# Fitting a minibinder to NADPH-dependent 7-cyano-7-deazaguanine reductase

How do you cover a greasy patch of protein when charged groups sit right beside it? Nonpolar side chains benefit from leaving water, while buried charges need partners. That was the problem at this site on NADPH-dependent 7-cyano-7-deazaguanine reductase, where strands presented leucine, proline and phenylalanine among acidic and basic neighbours.

Here was our target: MEKKKSPYDELQEDIRKIKLPEIEVWENKYQDRDYIVVLDVPEFTCICPKTGLPDFGVIRVEYSPDKVCIELKSFKLYIVAFRDVGIFHEHLVNRIMDDIVKAAKPKWIRVEGVINPRGGIQTTVVAEYKSGSKKK

And here was the starting minibinder, 73 residues long: GAAYEIYFEKLRDFMRENFGLDDEDIAIFEELFPLTPRDARLMYQFFRRKRARYRRVFRRLKRRFRRLRRARR

Predicted complex (target, then binder):
């Protein structure tokens, strides 16, 4: 059995080594209360590692700010960078969550990705994190 | 709506002219990768902007399409 080299092998990247624009933050001036920020990304695009074709979908980020809020221009540049990134949907949603947690350390965050169907299957992935919880 | 429907034909024409796909290949592509009209516009834009990349992508995908066509006979 011969392993076929495909044109999208060049697009497959180690998720841990992908370099993306930095997510910037600014001071939350309402630290005395709990509130929710929702960031909708209605035209999200990344690259399918198997086919090399773009995948289209929607990303929703919900978070409760602690000390800082996400700076929106930097977040947009971060999101747009995925247009050149070959990444599976499960890894994509978790990477976005991890990067936001690292940058903003929110009280909690939920990231949902709904990616348009491939071969008749639509994928929805949800990742969540709460400050102070143990992660394995 | 109706304004985005023209992008399906633009996309098909572009794939024929630039990636060497025939109508049966395109039918398989559309079956495997269903697009909304808006996503057809986006994919057309991606193919136009990165033509050389997607020529390489489709060189490999055509082999898969041709195998599927034979399996259906």
């Amino acid at each position: 059995m011969e392993k076929k080299k495909s044109p999208y092998d060049e697009l497959q990247e180690d998720i841990r080594k992908i370099k993306l624009p930095e997510i910037e933050v600014w001071e939350n001036k309402y630290q005395d209360r709990d509130y929710i920020v929702v960031l909708d990304v209605p035209e999200f695009t990344c690259i399918c590692p198997k086919t090399g074709l773009p995948d289209f979908g929607v990303i929703r980020v919900e978070y409760s700010p602690d000390k800082v809020c996400i700076e929106l221009k930097s977040f947009k540049l971060y999101i747009v960078a995925f247009r050149d990134v070959g990444i599976f949907h499960e890894h994509l949603v978790n990477r976005i969550m991890d990067d936001i947690v690292k940058a903003a350390k929110p009280k909690w965050i939920r990231v949902e990705g709904v990616i348009n169907p491939r071969g008749g299957i639509q994928t929805t992935v949800v990742a969540e994190y709460k400050s102070g919880s143990k992660k394995k | 709506g109706a304004a985005y429907e023209i992008y399906f034909e633009k996309l098909r024409d572009f794939m024929r002219e630039n990636f060497g796909l025939d109508d049966e290949d395109i039918a398989i592509f559309e079956e495997l990768f269903p697009l909304t009209p808006r996503d057809a516009r986006l994919m057309y834009q991606f193919f136009r902007r990165k033509r050389a990349r997607y020529r390489r992508v489709f060189r490999r995908l055509k082999r898969r399409f041709r195998r599927l066509r034979r399996a259906r006979r």

Structures and outcomes alike were computed rather than measured, with each change in binding reflecting how a structure prediction model judged that variant's interface. Every step began from the best design so far and was compared with it. As we go, residues belong to the binder unless I say they are the target's.

## Around the target's L53 and P54

Step 1 made the edits Y54E and L61V in helix 4. Y54 had rested against the target's L53 and P54, and L61 against that same leucine. The pair was predicted to impair binding and was dropped. The variant could not be placed reliably, so we had no new contacts to read. Putting a charge beside nonpolar groups may have been costly, though the shorter side chain at 61 could have contributed.

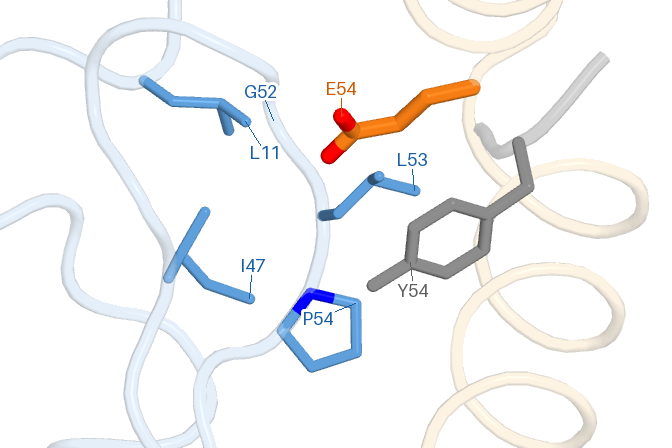
Y54E is laid onto the earlier design's pose, with the old side chain gray, the new one orange and target residues, including L53 and P54, blue. Each close-up shows one of several predicted models, with close polar atoms joined by dashes; some don't hold up in repeat predictions, and the text doesn't count them.

Step 2 combined F33S, in a loop, with M43I, in helix 3. F33 had touched the target's T51 and L53, and M43 the target's P54 and F56. This variant was expected to be a weaker binder and was set aside. Its position on the target was uncertain. Either losing the ring or exchanging a flexible chain for a branched one could have spoiled the fit.

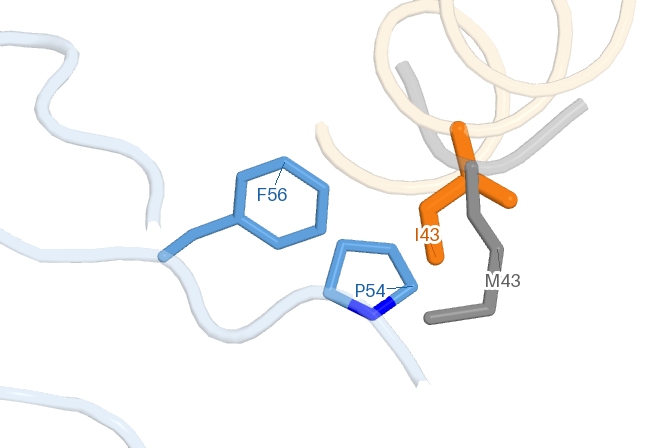
M43I is shown beside the target's P54 and F56.

## The rim and the approach to the target's F56

Step 3 was E24D, in helix 2, where the glutamate had no lasting contact with the target. Predicted binding was essentially unchanged, so E24 stayed. Aspartate found no partner either, and shortening an acid outside the interface presumably mattered little.

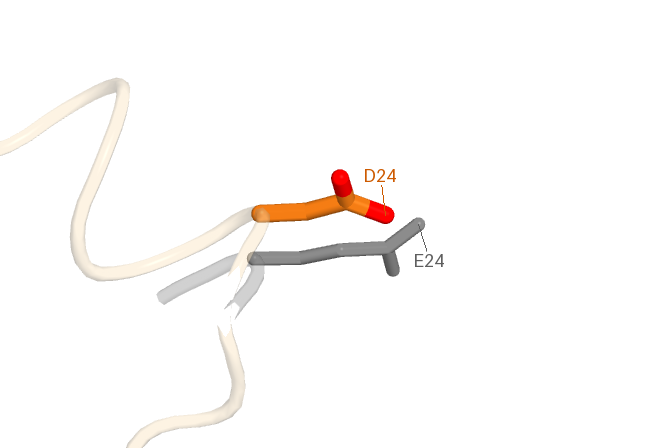
E24D is shown with no target residue near enough to draw.

Step 4 paired F29M in helix 2 with R60L in helix 4. F29 had only grazed the target's L53, and R60 had no regular partner there or elsewhere on the target. The variant was expected to bind about as well and was not kept. M29 still grazed that leucine, while L60 reached the target's P7. Other contacts came and went: F46 met the target's I47, for example, while L35 left the target's F56. The gains and losses may have cancelled.

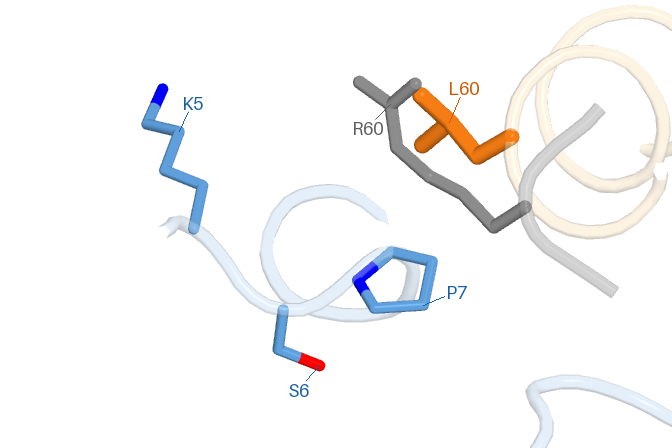
R60L appears with the target's K5, S6 and P7.

In step 5, R56T replaced a helix 4 arginine that had no persistent hold on the target. The edit was predicted to leave binding much as it was, and the starting design remained. Threonine also stayed out of contact, which probably explained the indifference.

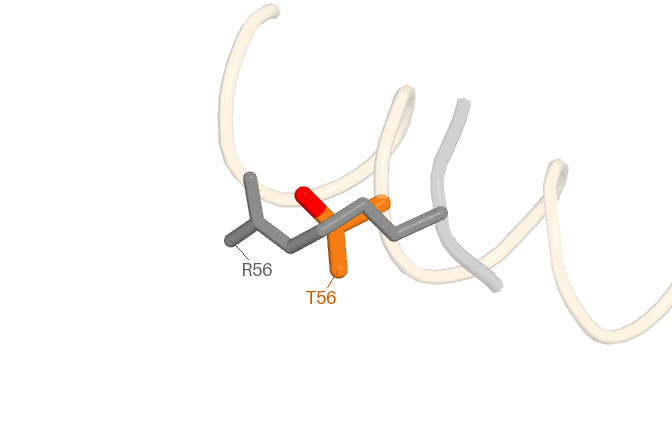
R56T is shown without target residues, as none lies close enough.

Step 6 put L42S and F47P into helix 3, where L42 had lain against the target's F56 and F47 against the target's L53. Together they were predicted to impair binding severely and were discarded. No dependable bound arrangement emerged. Both edits removed nonpolar bulk, and proline also lacks the backbone NH that a helix uses for hydrogen bonding. Lost packing and a disturbed helix were both plausible causes.

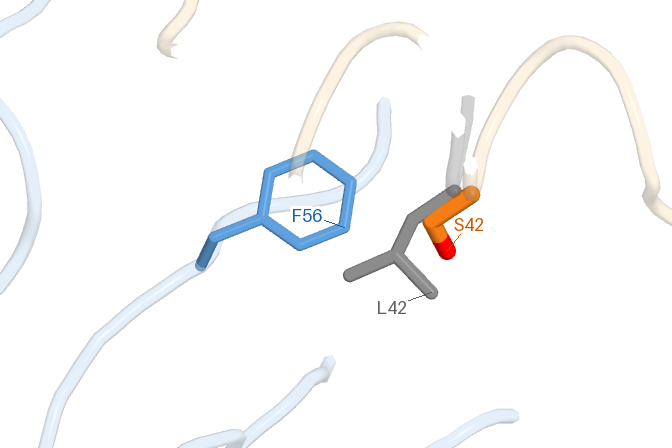
L42S is shown next to the target's F56.

Step 7 tried R60K, at the helix 4 arginine that lacked a settled target contact. Expected binding hardly moved, and the edit was not adopted. Lysine brushed the target's P7, and R38 gained a salt bridge to the target's E43. Notice that an extra salt bridge in a model did not guarantee a better design.

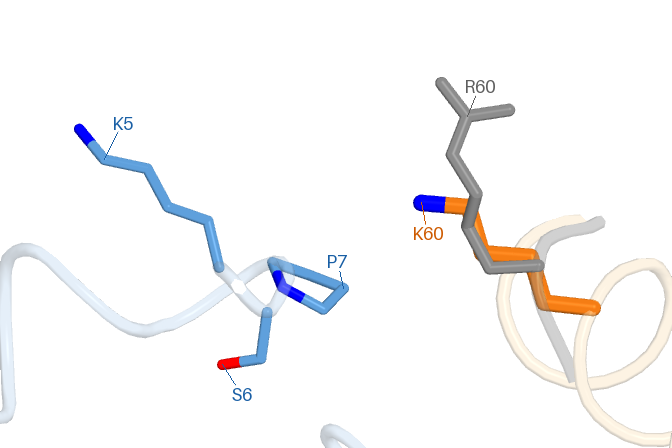
R60K appears alongside the target's K5, S6 and P7.

## The target's E43, F56 and N116

Step 8 brought together D39Y in helix 3 and Y54T in helix 4. D39 had leaned on the target's F56 and hydrogen-bonded to the target's N116, while Y54 had covered the target's L53 and P54. The result was expected to be a stronger binder, and with both edits it became the best design so far.

The binder shifted on the target. Y39 lay against the target's F56 and N116, while T54 only skimmed the target's L53. Salt bridges formed from R38 to the target's E43 and from R49 to the target's D84, while F46 changed partners and F47 left the target's L53. A tyrosine ring plausibly suited the target's phenylalanine better than a carboxylate had, but with paired edits and a shifted pose, neither edit could claim the credit.

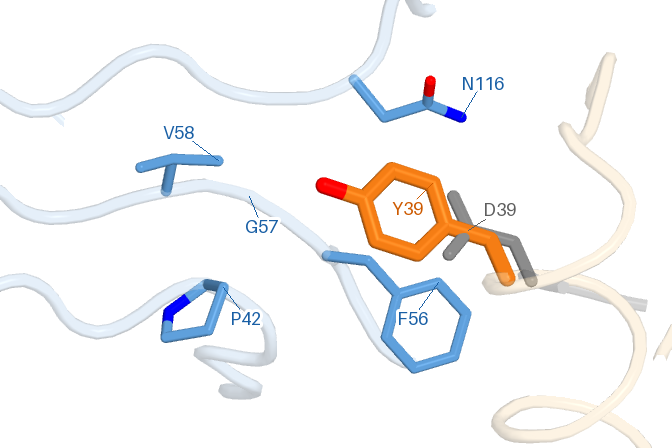
D39Y is shown among target residues including F56, V58 and N116.

Step 9 applied P34R and Y39F to that new design. The backbone of loop residue P34 had hydrogen-bonded to the target's N116, and Y39 had contacted the target's F56 and N116. A much weaker binder was predicted, and neither edit survived. With no trustworthy placement, contacts could not tell us why. Proline's rigidity may have shaped the loop, the tyrosine hydroxyl may have mattered, or both.

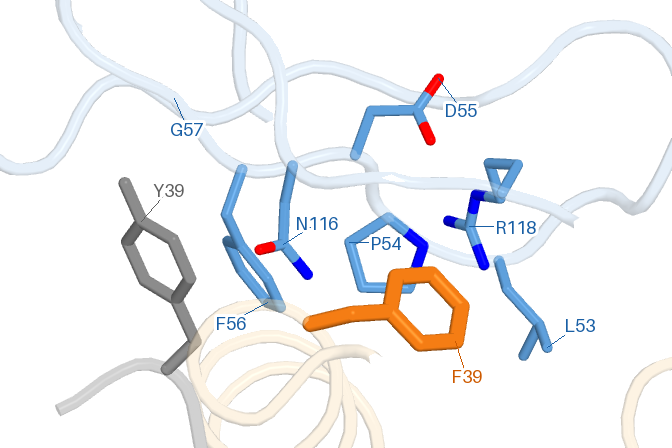
Y39F is laid onto the earlier design's pose, near target residues including F56, N116 and R118.

Step 10 made the edits L35V and L42I. Loop residue L35 had touched the target's F56, and L42 the target's E43 and F56. These edits were predicted to impair binding greatly and were rejected. V35 lost its contact, although I42 kept the old partners and added the target's T45, and F47 regained the target's L53. The contacts explained so large a loss poorly. Perhaps valine was too short, or branching next to the backbone fitted badly at either position.

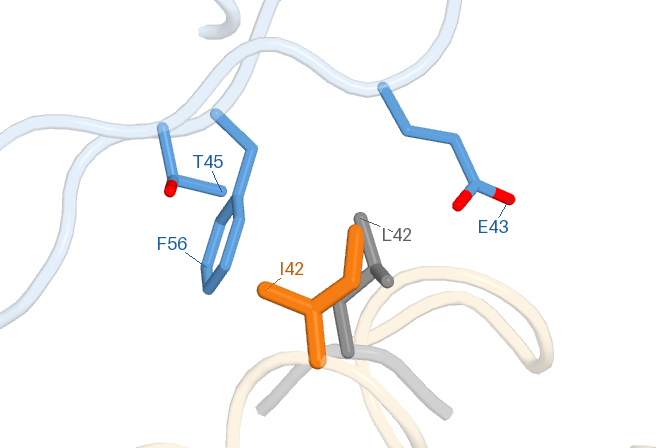
L42I appears with the target's E43, T45 and F56.

Step 11 changed one helix 3 residue, R41Y, where arginine had formed a salt bridge with the target's E43. The variant was expected to be a weaker binder, so R41 remained. Tyrosine made no stable contact with the target. Because the edit stood alone, it suggested that a long, positive side chain was useful opposite this acid.

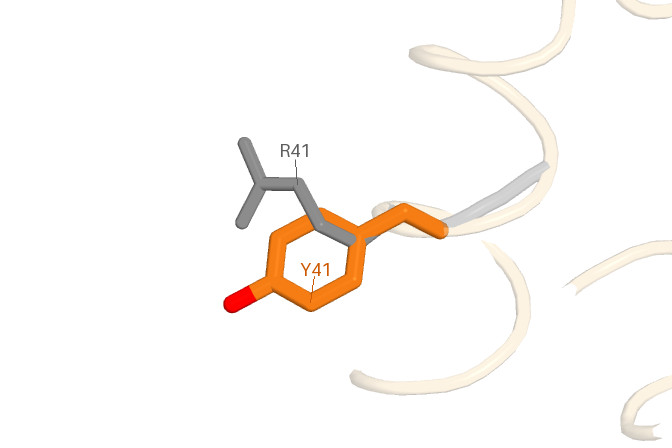
R41Y is shown with the old binder laid onto the new pose and no target residue close enough to draw.

Step 12 joined A2D, at a helix 1 position without a regular target contact, to Y39E, at the ring lying on the target's F56 and N116. The combination was predicted to impair binding and was left behind. D2 engaged nothing on the target. E39 still touched the target's F56 and hydrogen-bonded to the target's N116, but R38 lost its packing against the target's E43. Position 39 seemed the likelier cause, since a hydrogen bond may not repay the cost of drawing a charge out of water.

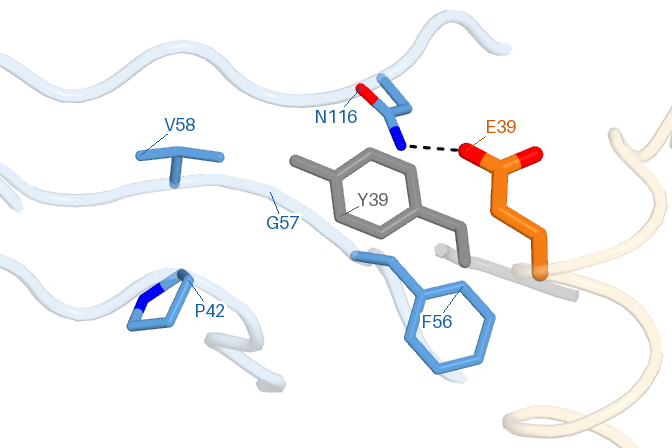
Y39E is shown with target residues including F56, G57 and N116.

## Across the strands to the target's R83 and D84

Step 13 was F58Y, which added a hydroxyl to a helix 4 ring resting on the target's L53. This variant was expected to be a far weaker binder, and F58 was retained. Y58 no longer held a target contact, and the salt bridge from R49 to the target's D84 disappeared. I would infer that the hydroxyl was poorly accommodated in this nonpolar spot, with effects that spread beyond it.

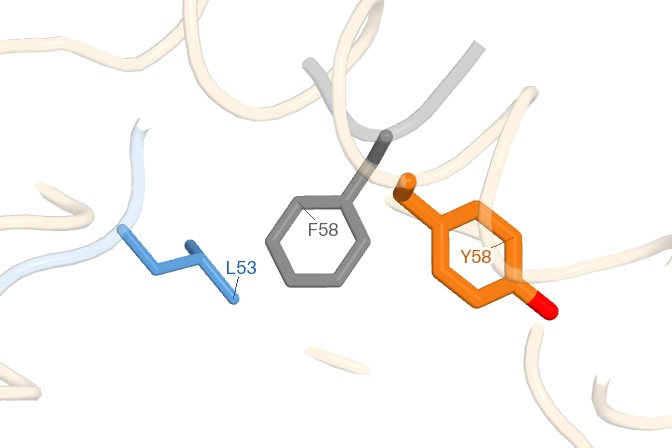
F58Y is shown beside the target's L53.

Step 14 combined Y39E with K50N. Y39 had sat against the target's F56 and N116, and loop residue K50 had made a salt bridge to the target's D84. The prediction was for impaired binding, so both edits were dropped. E39 kept only the target's F56, and N50 scarcely reached the target's D84. Losing the ring or losing the charge pair could each have hurt.

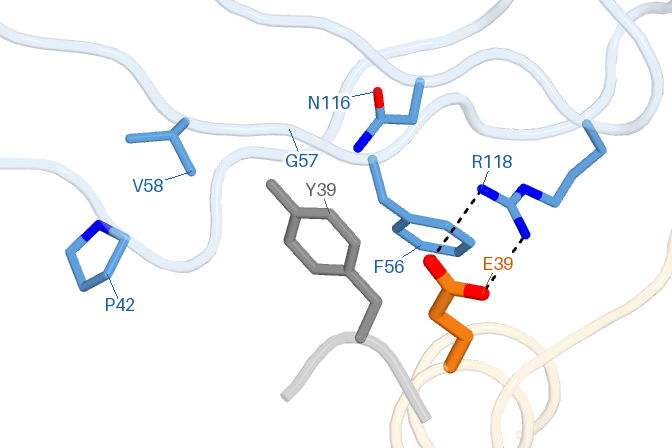
Y39E appears near target residues including F56, N116 and R118.

Step 15 tried L42M alone, at the leucine that touched the target's E43 and F56. The edit was predicted to improve binding and was carried into the best design so far. Methionine kept the same partners. Elsewhere, F47 returned to the target's L53 and R53 hydrogen-bonded to the backbone of the target's G52, while R49 lost its bridge to the target's D84. A flexible, unbranched nonpolar chain may have let helix 3 settle more comfortably. That fitted the serine and isoleucine results, although both had involved another edit.

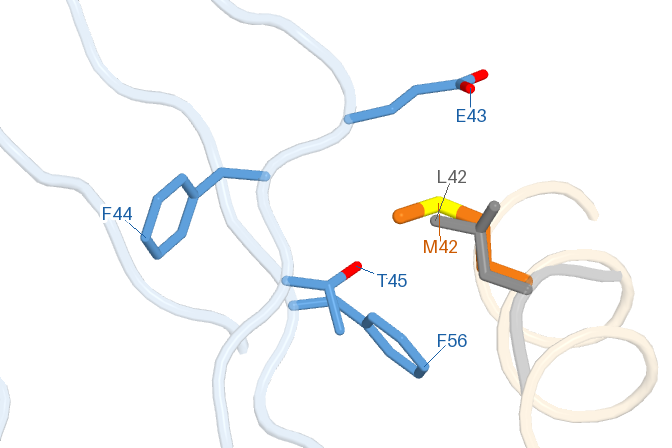
L42M is shown with the target's E43, F44, T45 and F56.

Step 16 introduced Y39M and V57S. Y39 had again been against the target's F56 and N116, and V57, in helix 4, against the target's G52 and L53. A much weaker binder was expected, and the variant went no further. M39 kept the tyrosine's partners, and S57 hydrogen-bonded to the backbone of the target's T51. However, P34 lost its hydrogen bond to the target's N116, and R41 its bridge to the target's E43. The ring, the valine or both may have helped hold the binder in register.

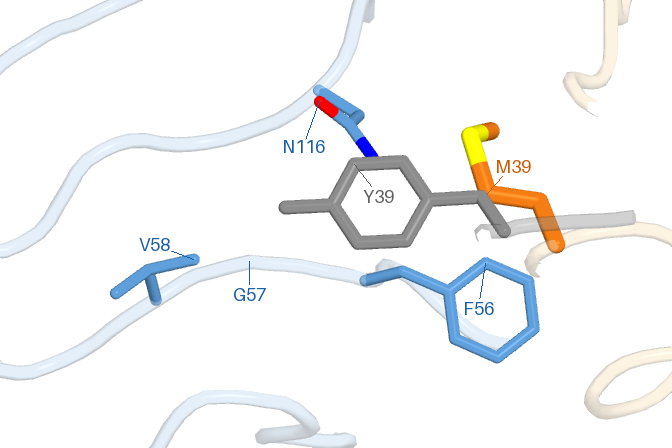
Y39M appears with the target's F56, G57, V58 and N116.

Step 17 paired F46N with T54Y, restoring the original residue at 54. F46, in helix 3, had contacted the target's I47 and P54, while T54 by now had no consistent target contact. This variant was expected to be a stronger binder and became the best design so far.

N46 stayed against the target's P54, and Y54 once more covered the target's L53 and P54. R49 and R53 formed salt bridges to the target's D84 in place of K50, with R49 also lying against the target's R83 and R53 giving up its hydrogen bond to the target's G52. The restored ring may have supplied packing while the smaller residue at 46 made room for rearrangement, but their contributions could not be separated.

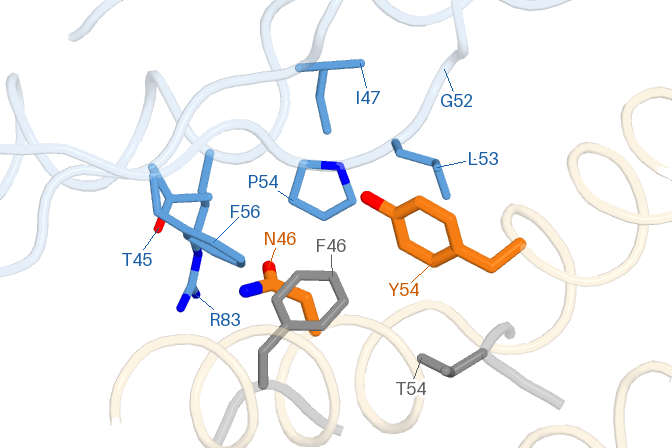
F46N and T54Y are shown with target residues including I47, L53, P54 and R83.

Step 18 made the edits N46D and R49N in helix 3. N46 had touched the target's P54, while R49 had bridged to the target's D84 and lain against the similarly charged target R83. The pair was predicted to impair binding and was not kept. D46 made only glancing contact with the target's P54, and N49 had no lasting partner. K50 regained the target's D84 and hydrogen-bonded to the backbone of the target's R83, apparently without making up the difference. The lost arginine contacts or the new acid near a nonpolar surface could have been responsible.

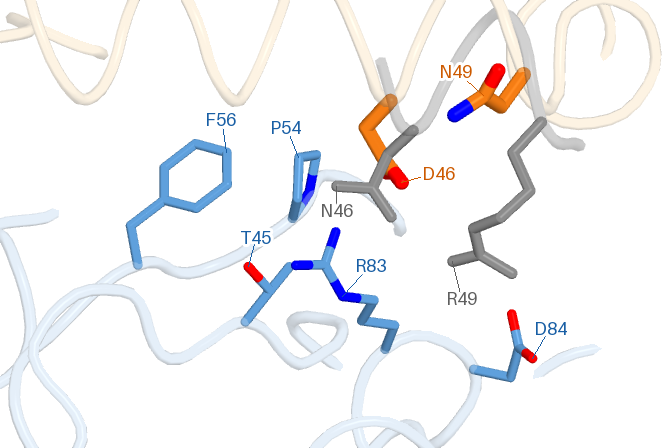
N46D and R49N appear with target residues including P54, R83 and D84.

## The whole interface

The overall best design came from step 17. It differed from the start by D39Y, L42M and F46N, and it was expected to be a far stronger binder.

Its sequence was: GAAYEIYFEKLRDFMRENFGLDDEDIAIFEELFPLTPRYARMMYQNFRRKRARYRRVFRRLKRRFRRLRRARR

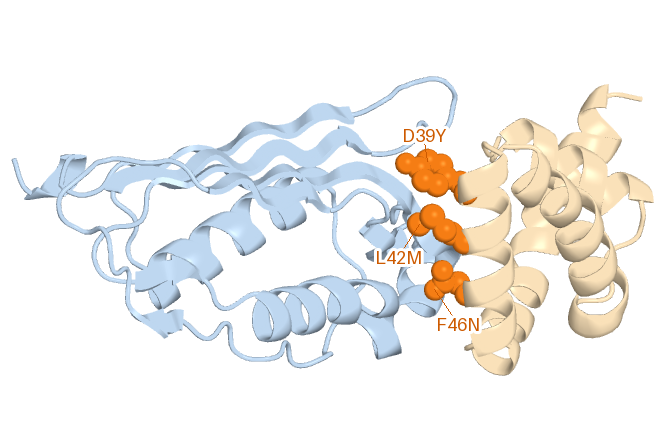
The whole final complex is shown with the target pale blue, the binder pale orange and the side chains that differ from the start as orange spheres.

So what did this target want? The predictions favored nonpolar cover over the target's L53 and P54, supplied by the binder's F33, M43, F47, Y54, V57, F58 and L61. Around the target's F56, they favored L35, tyrosine at 39 and flexible methionine at 42, with the backbone of P34 bonding to the target's N116. Position 46 accommodated a smaller, neutral asparagine, at least alongside Y54. At the edges, the favored design met acids with positive side chains: R38 and R41 at the target's E43, and R49 and R53 at the target's D84.

The clearest evidence came from single edits, which supported arginine at 41, methionine at 42 and phenylalanine without an added hydroxyl at 58. Paired edits argued more tentatively against proline within helix 3, acids at 39, 46 or 54, and trimming the nonpolar residues at 33, 35, 57 or 61. The edits tried at 24, 29, 56 and 60 made little difference. Overall, the predictions favored a closely fitted nonpolar centre with complementary charges around it.